Q: What chemical problem does this site pose?

A: The target, a methyltransferase small domain-containing protein, offers a strand with backbone groups available for hydrogen bonding, beside helices that mix oily and polar side chains. A binder must fit both surfaces and compensate for the water it displaces. All structures and binding effects here are computed, not measured.

Q: Here is the target: MEELKNAAYFTEYEDLEVHEIMLRDRPRQEAYKNAIMNNTSLFRDKVVMDVGAGTGILSVFCAKAGAKLVYAVEASNLAKVALSVIEENNLTSIVKVCLIL

And here is the starting 93-residue minibinder: MSEIEERLVRLFELLIKFLPKHTGPRAEVRAINIFLAEDPDGGFLLVVNLDFDGDDPGDDPSSLVLIIPMPGPAENEKALDDLVDALEAAVDQ

The two are predicted to dock like this:
């Protein structure tokens, strides 16, 4: 059971399974969000590269912390999720989704 | 040297080679700063700041920031391998 869900974490499956992975990983994402938002001086006016951006949520927080440009690098089907997340946050002028560097 | 240490060394070597392709041929790295933020499961977020001079003498200094999740030993190796593979492809282009 645990192994199948972990495999889905690293595979390119349907939106429902991606949504489940995001919900299960919330404490890690919250810790990383806080690390970014409590340390905005590390990101303000910087070019940021989010490698393995997944859903793009950390890229969004980097932009909200004041980054001038964020490259969200994601090669899997999660890139489509990342584009939606970036659009929903009105950050398409700052965050650019890249399949490769 | 551990497997993780070897991968981190290779990562920094590639970043130093990659930087001129994006900052211009005259930019030089002045400093590398690393910040770690631990997560509840024992992993961490690695934040790497590369400070460099601009191409022209009057330009403001600039930097590139990498954020790299390091969720655990097995995932860390794969994440670093994927990043190294991507940078090798970018540097060779």
């Amino acid at each position: 059971m645990e192994e199948l869900k972990n495999a889905a974490y690293f595979t390119e499956y349907e939106d429902l399974e991606v949504h489940e992975i995001m919900l299960r990983d919330r404490p890690r994402q919250e810790a990383y969000k806080n690390a970014i938002m409590n340390n905005t001086s590390l990101f303000r006016d910087k070019v940021v590269m989010d490698v393995g951006a997944g859903t793009g949520i950390l890229s969004v927080f980097c932009a909200k912390a004041g980054a001038k440009l964020v490259y969200a690098v994601e090669a899997s089907n999660l890139a489509k999720v990342a584009l939606s997340v970036i659009e929903e946050n009105n950050l398409t002028s700052i965050v650019k989704v890249c399949l490769i560097l | 040297m551990s497997e993780i240490e070897e991968r981190l060394v290779r990562l920094f070597e590639l970043l130093i080679k990659f930087l001129p392709k994006h900052t211009g041929p005259r930019a030089e790295v002045r400093a590398i700063n690393i910040f770690l933020a631990e997560d509840p499961d024992g992993g961490f977020l690695l934040v790497v700041n590369l400070d460099f001079d601009g191409d022209d003498p009057g330009d403001d200094p600039s930097s590139l920031v990498l954020i790299i999740p390091m969720p655990g030993p097995a995932e860390n190796e794969k994440a670093l391998d994927d990043l190294v593979d991507a940078l090798e492809a970018a540097v060779d282009q």

How do they meet?

A: In the model, binder strand 3 pairs with the backbone of target V47 and M49, while strands 1 and 2 lie against the target's helices. Each variant carries replacements in the binder and is compared with the parent, the best design so far.

Q: True or false: G to D at position 58, M to F at position 70 and L to S at position 83 together strengthen binding.

A: Loop residue G58 has no lasting contact, M70 in strand 3 grazes target Y32, and L83 in helix 2 rests on target V51. True, predicted binding improves, and this becomes the parent. D58 and F70 add no contact, and S83 only brushes V51. The binder shifts, bringing its H22 to target Y71 and its A37 to target A35 and N39. That repositioning may explain the gain, but no single replacement can take credit.

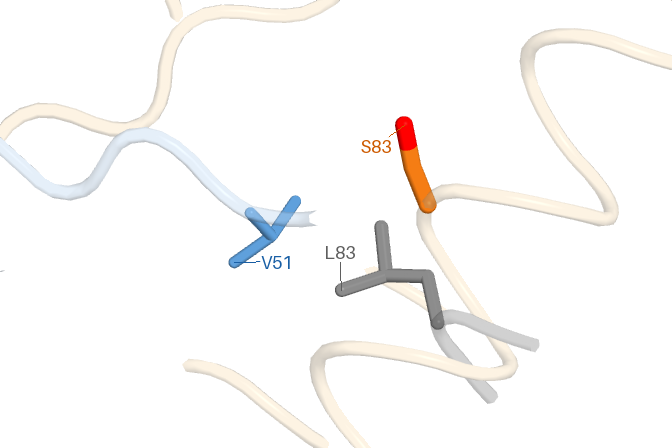
L to S at position 83 near target V51, with the old side chain gray, the new one orange and target residues blue. Here and below, any dashes link polar atoms that lie close in one sampled model; a bond that most other predictions lack is treated as absent in the text.

Q: Any binding penalty from H to W at position 22, G to F at position 43 and I to R at position 67?

A: H22 in helix 1 contacts target V47 and Y71, and G43 in strand 2 skims target A31, Y32 and A35. I67 in strand 3 nestles among target F43, D50, L58 and C62. Yes, a large predicted penalty. No reliable binding arrangement emerges. Burying arginine's charge is a plausible cause, though either new ring could also clash.

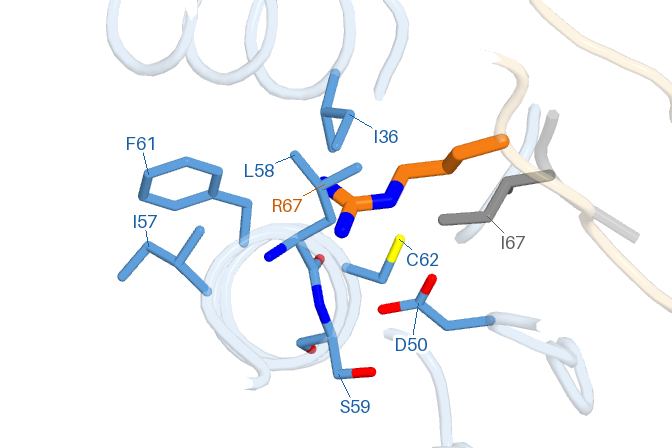
I to R at position 67, with target residues including D50, L58 and C62.

Q: Would L to F at position 45 strengthen the binder's grip?

A: L45, in strand 2, lies against target Y32 and I36. No, the modelled grip weakens greatly. The binder can no longer be placed with confidence, suggesting that a rigid ring is too bulky for this space.

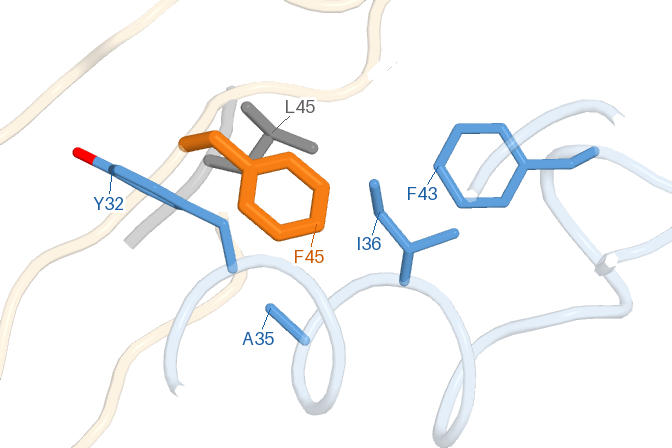
L to F at position 45, beside target Y32, A35, I36 and F43.

Q: Could L to M at position 64 weaken the interaction?

A: L64, in strand 3, touches target V47 and M49. Unlikely; predicted binding stays similar, and the parent is kept. Methionine reaches the same partners, so one medium-sized hydrophobic side chain apparently substitutes for another.

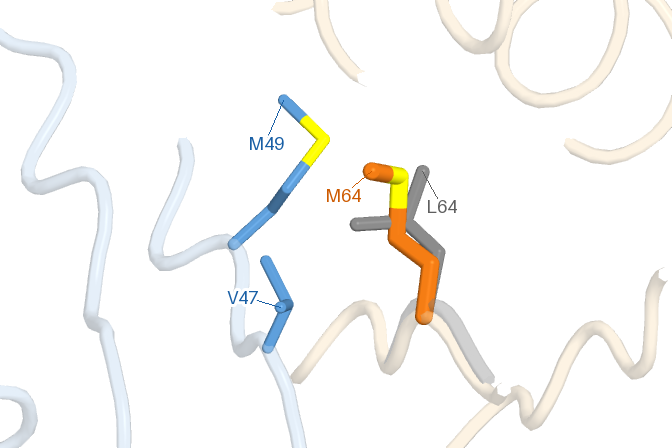
L to M at position 64, beside target V47 and M49.

Q: Should I prioritize F to L at position 18 when choosing which binders to make?

A: F18 reaches from helix 1 to target M49. No, deprioritize it; computed binding falls. Leucine holds no steady contact, and the hydrogen bond from binder H22 to target Y71 disappears. The ring's reach probably matters.

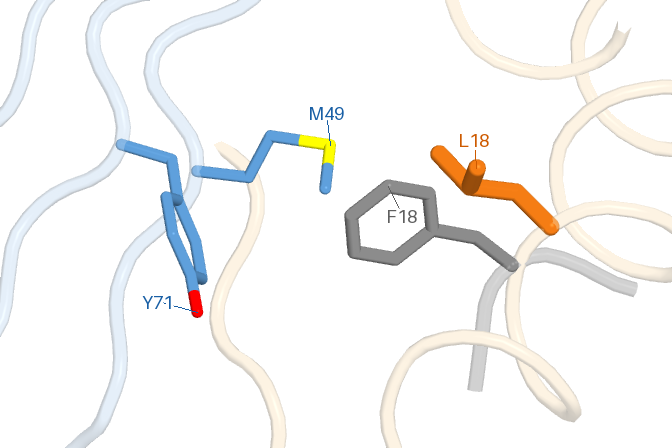
F to L at position 18, with target M49 and Y71.

Q: Can you tell me whether V to A at position 47 damages the interface?

A: Binder V47, in strand 2, sits against target L42 and F43. No, binding is predicted to hold, and the parent stays. Alanine hardly reaches either residue, but binder F44 and S83 gain hydrogen bonds to the target, which may compensate.

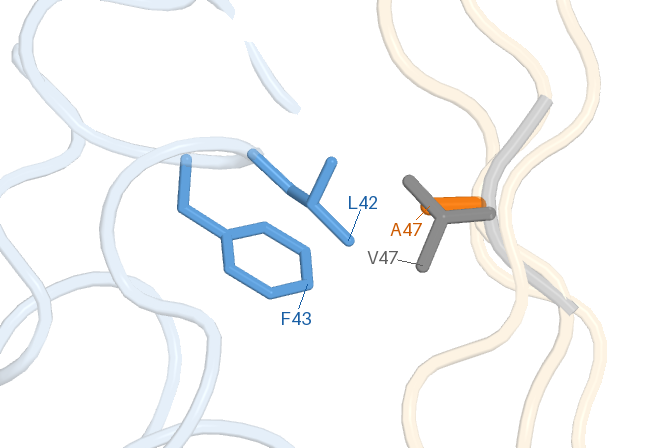
V to A at position 47, beside target L42 and F43.

Q: True or false: S to N at position 83 strengthens binding.

A: S83, in helix 2, only brushes target V51. False; predicted binding gets weaker. Asparagine touches target G52 and hydrogen-bonds to the backbone of target A75, while binder A37 loses target A35 and N39. The local gain may come at the expense of fit elsewhere.

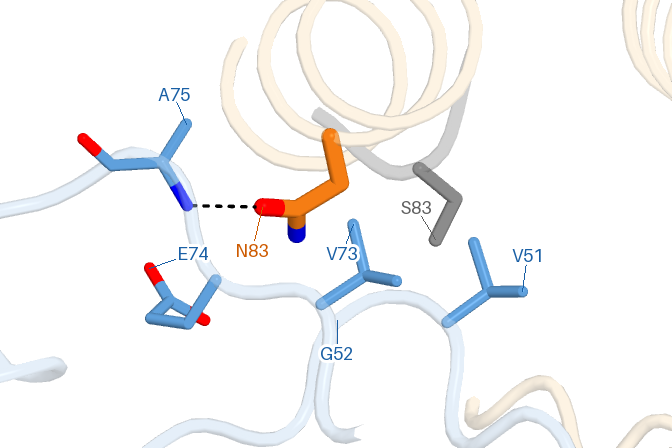
S to N at position 83, with target residues including V51, G52 and A75.

Q: Any binding penalty from A to G at position 37?

A: A37, in strand 1, tucks against target A35 and N39. Yes, a penalty is predicted. Glycine merely grazes target A31, and the binder shifts. Removing the methyl group probably costs a snug contact and makes the strand more flexible.

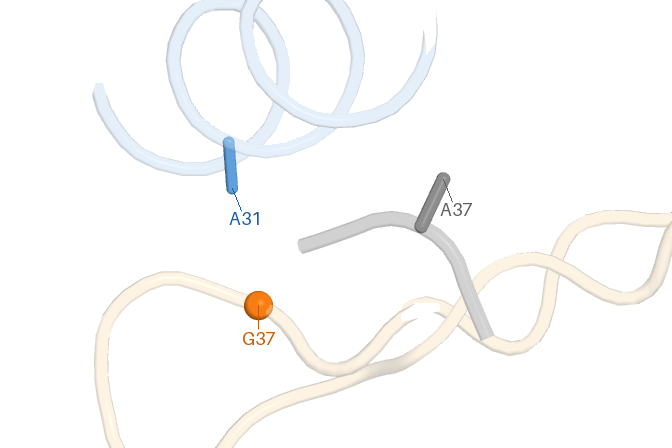
A to G at position 37, near target A31.

Q: Would F to Y at position 18, A to V at position 37 and L to A at position 45 tighten the grip?

A: F18 covers target M49, A37 meets target A35 and N39, and L45 meets target Y32 and I36. No, the predicted grip is far weaker, with no dependable docking arrangement. Valine may crowd the target helix while alanine leaves a cavity, but the three effects cannot be separated.

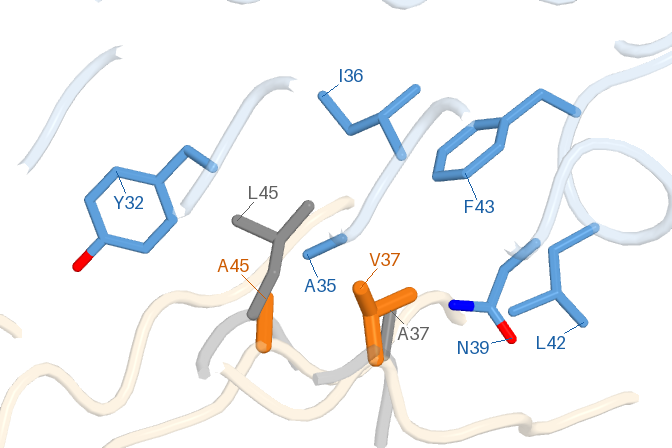
A to V at position 37 and L to A at position 45, near target Y32, A35, I36 and N39.

Q: Could F to L at position 35, V to M at position 65 and E to D at position 75 weaken the interaction?

A: F35 in strand 1 touches target L42, V65 in strand 3 touches target K46 and V48, and E75 in helix 2 forms a salt bridge with target R28. Unlikely; computed binding stays similar, so the parent remains. L35 scarcely reaches L42 and D75 loses the bridge, while M65 keeps the backbone pairing and adds target L42 and F43. Gains and losses may cancel.

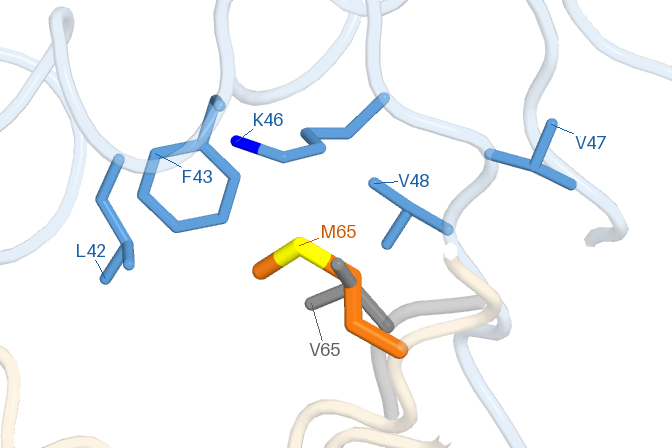
V to M at position 65, among target L42, F43, K46, V47 and V48.

Q: Should I prioritize A to N at position 37, F to L at position 44 and E to N at position 75?

A: A37 fits against target A35 and N39, F44 in strand 2 skims target Y32, and E75 pairs with target R28. No, deprioritize them; predicted binding falls. The binder shifts, N37 meets target A31 instead, L44 still skims Y32, and N75 loses the salt bridge. The previous variant loses that bridge without net harm, which casts suspicion on position 37 without isolating it.

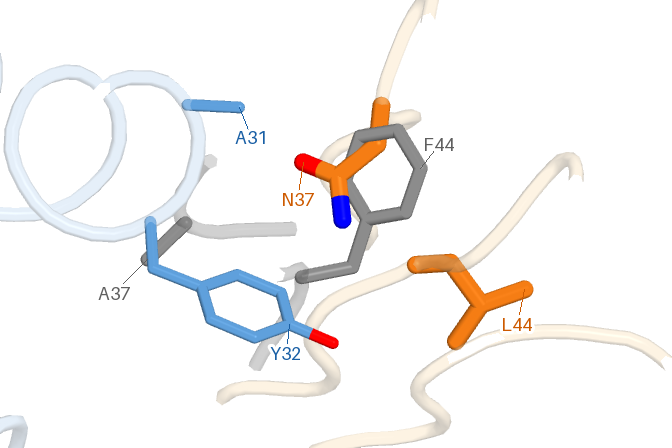
A to N at position 37 and F to L at position 44, near target A31 and Y32.

Q: Would you be able to tell me whether D to F at position 39 damages the interface?

A: D39, in strand 1, lies against target A31, N34 and A35. No, it is predicted to benefit binding, and this becomes the parent. Phenylalanine covers target A31, Y32 and A35, while binder P69 gains target L58. A patch of methyl groups and an aromatic ring probably suits phenylalanine better than a carboxylate that prefers water.

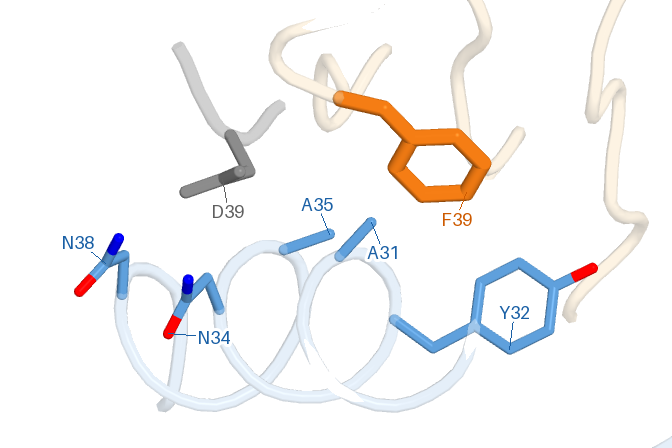
D to F at position 39, near target A31, Y32, N34 and A35.

Q: True or false: P to Y at position 71, A to W at position 86 and A to I at position 89 strengthen binding.

A: Loop residue P71 leans on target R28. In helix 2, A86 meets target V51 and V73, and A89 grazes target A75. False; modelled binding gets much weaker. Yet Y71 engages target R28 and Y32, W86 adds target M49 and I100, and I89 brushes target I100 and L101. These contacts do not explain the loss.

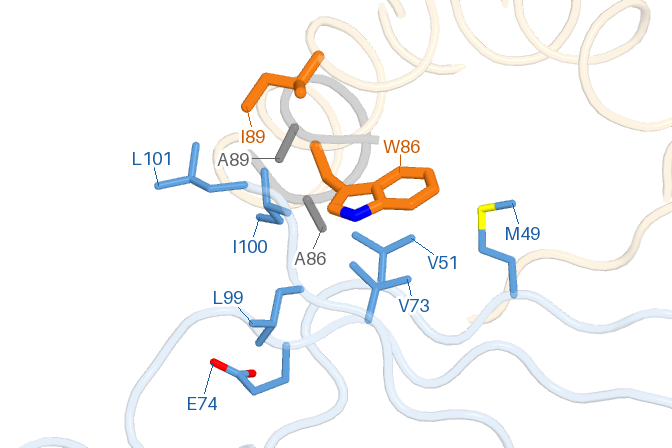
A to W at position 86 and A to I at position 89, near target M49, V51, V73, I100 and L101.

Q: Any binding penalty from P to N at position 71?

A: The parent's loop still rests P71 on target R28. None; it is a predicted bonus, and this variant becomes the parent. Asparagine hydrogen-bonds to target Y32, while binder N49 bonds to target K46 and binder F18 reaches target L101. The amide can partner a tyrosine hydroxyl, and removing proline may also let the loop settle.

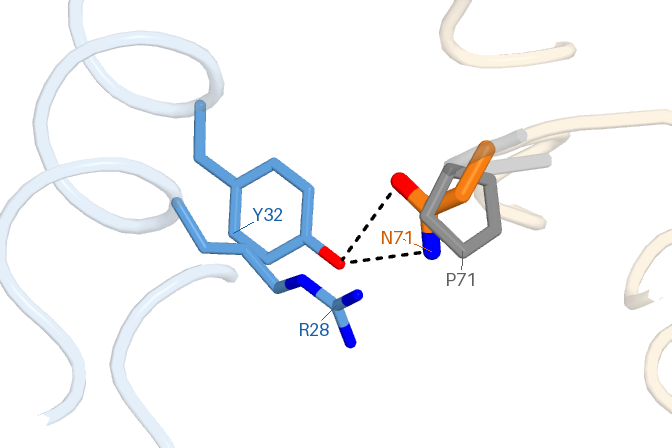
P to N at position 71, beside target R28 and Y32.

Q: Would F to A at position 35, A to M at position 37 and N to K at position 49 strengthen the grip?

A: Binder F35 touches target L42, A37 touches target A35, and N49 in strand 2 hydrogen-bonds to target K46. No, the computed grip weakens sharply. The binder shifts and its positions 35 and 49 lose contact, although M37 reaches target A35 and N39. Lost packing, crowding by methionine and repulsion between lysines could each contribute.

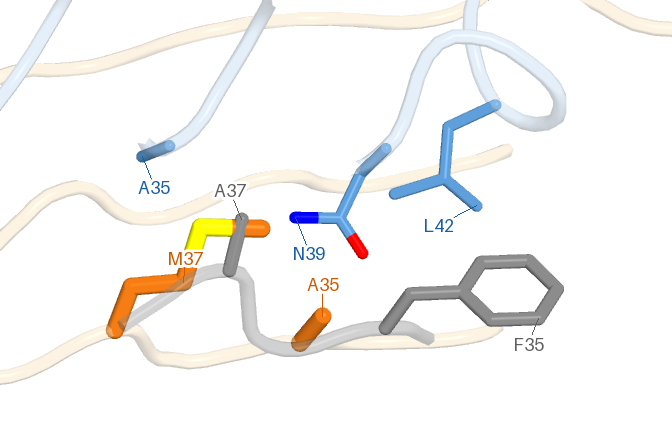
A to M at position 37 and F to A at position 35, near target A35, N39 and L42.

Q: Could L to V at position 66 weaken the interaction?

A: L66, in strand 3, presses against target M49 and V51. Yes, it is predicted to weaken it greatly. Valine hardly reaches either, and the binder moves, losing contacts with the target's helices at positions 37, 40 and 45 of its own chain. Valine generally suits strands, but here it seems too short.

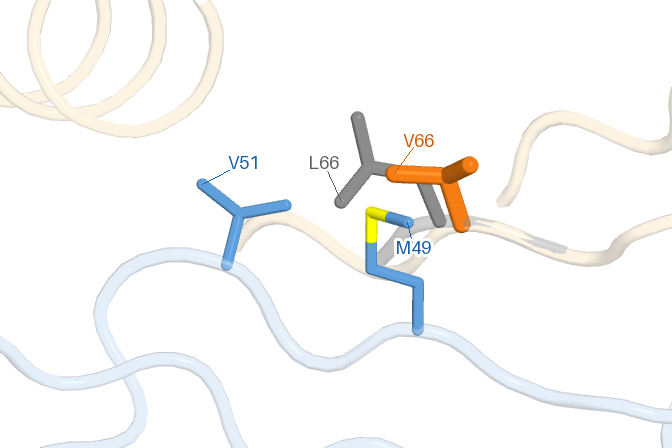
L to V at position 66, beside target M49 and V51.

Q: Which design comes out best overall?

A: The best in these predictions is: MSEIEERLVRLFELLIKFLPKHTGPRAEVRAINIFLAEFPDGGFLLVVNLDFDGDDPDDDPSSLVLIIPFNGPAENEKALDDSVDALEAAVDQ

It carries G to D at position 58, M to F at position 70, L to S at position 83, D to F at position 39 and P to N at position 71. Its predicted binding is far better than the start's, and its interface is modelled with confidence.

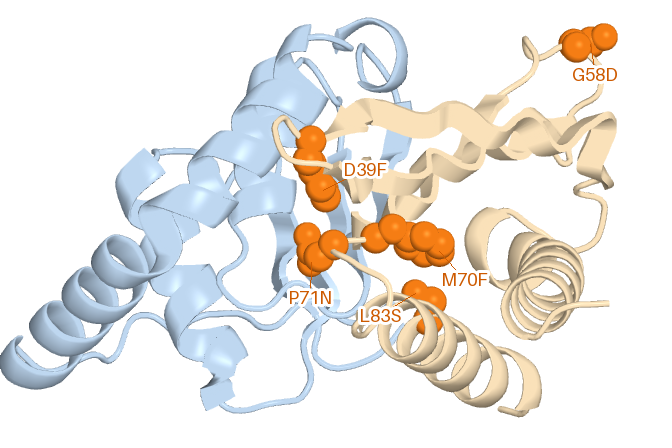
The final complex, with the target pale blue, the binder pale orange and side chains that differ from the start as orange spheres.

Q: So what does this target want from a binder?

A: The predictions favor a strand that pairs with target V47 and M49 through binder positions 65 and 67, surrounded by hydrophobic side chains of fitting size. Binder L66 and F18 supply the reach to cover target M49, while L45 and I67 sit against target L58. Along the helix bearing target Y32, they favor an aromatic ring at binder position 39, alanine at 37 and a hydrogen-bonding amide at 71.

Binder positions 47 and 64 appear more forgiving, and the salt bridge to target R28 seems tradable. The predictions argue against shortening 18 or 66, enlarging 45, placing glycine at 37 or asparagine at 83 and, less certainly, burying a charge at 67.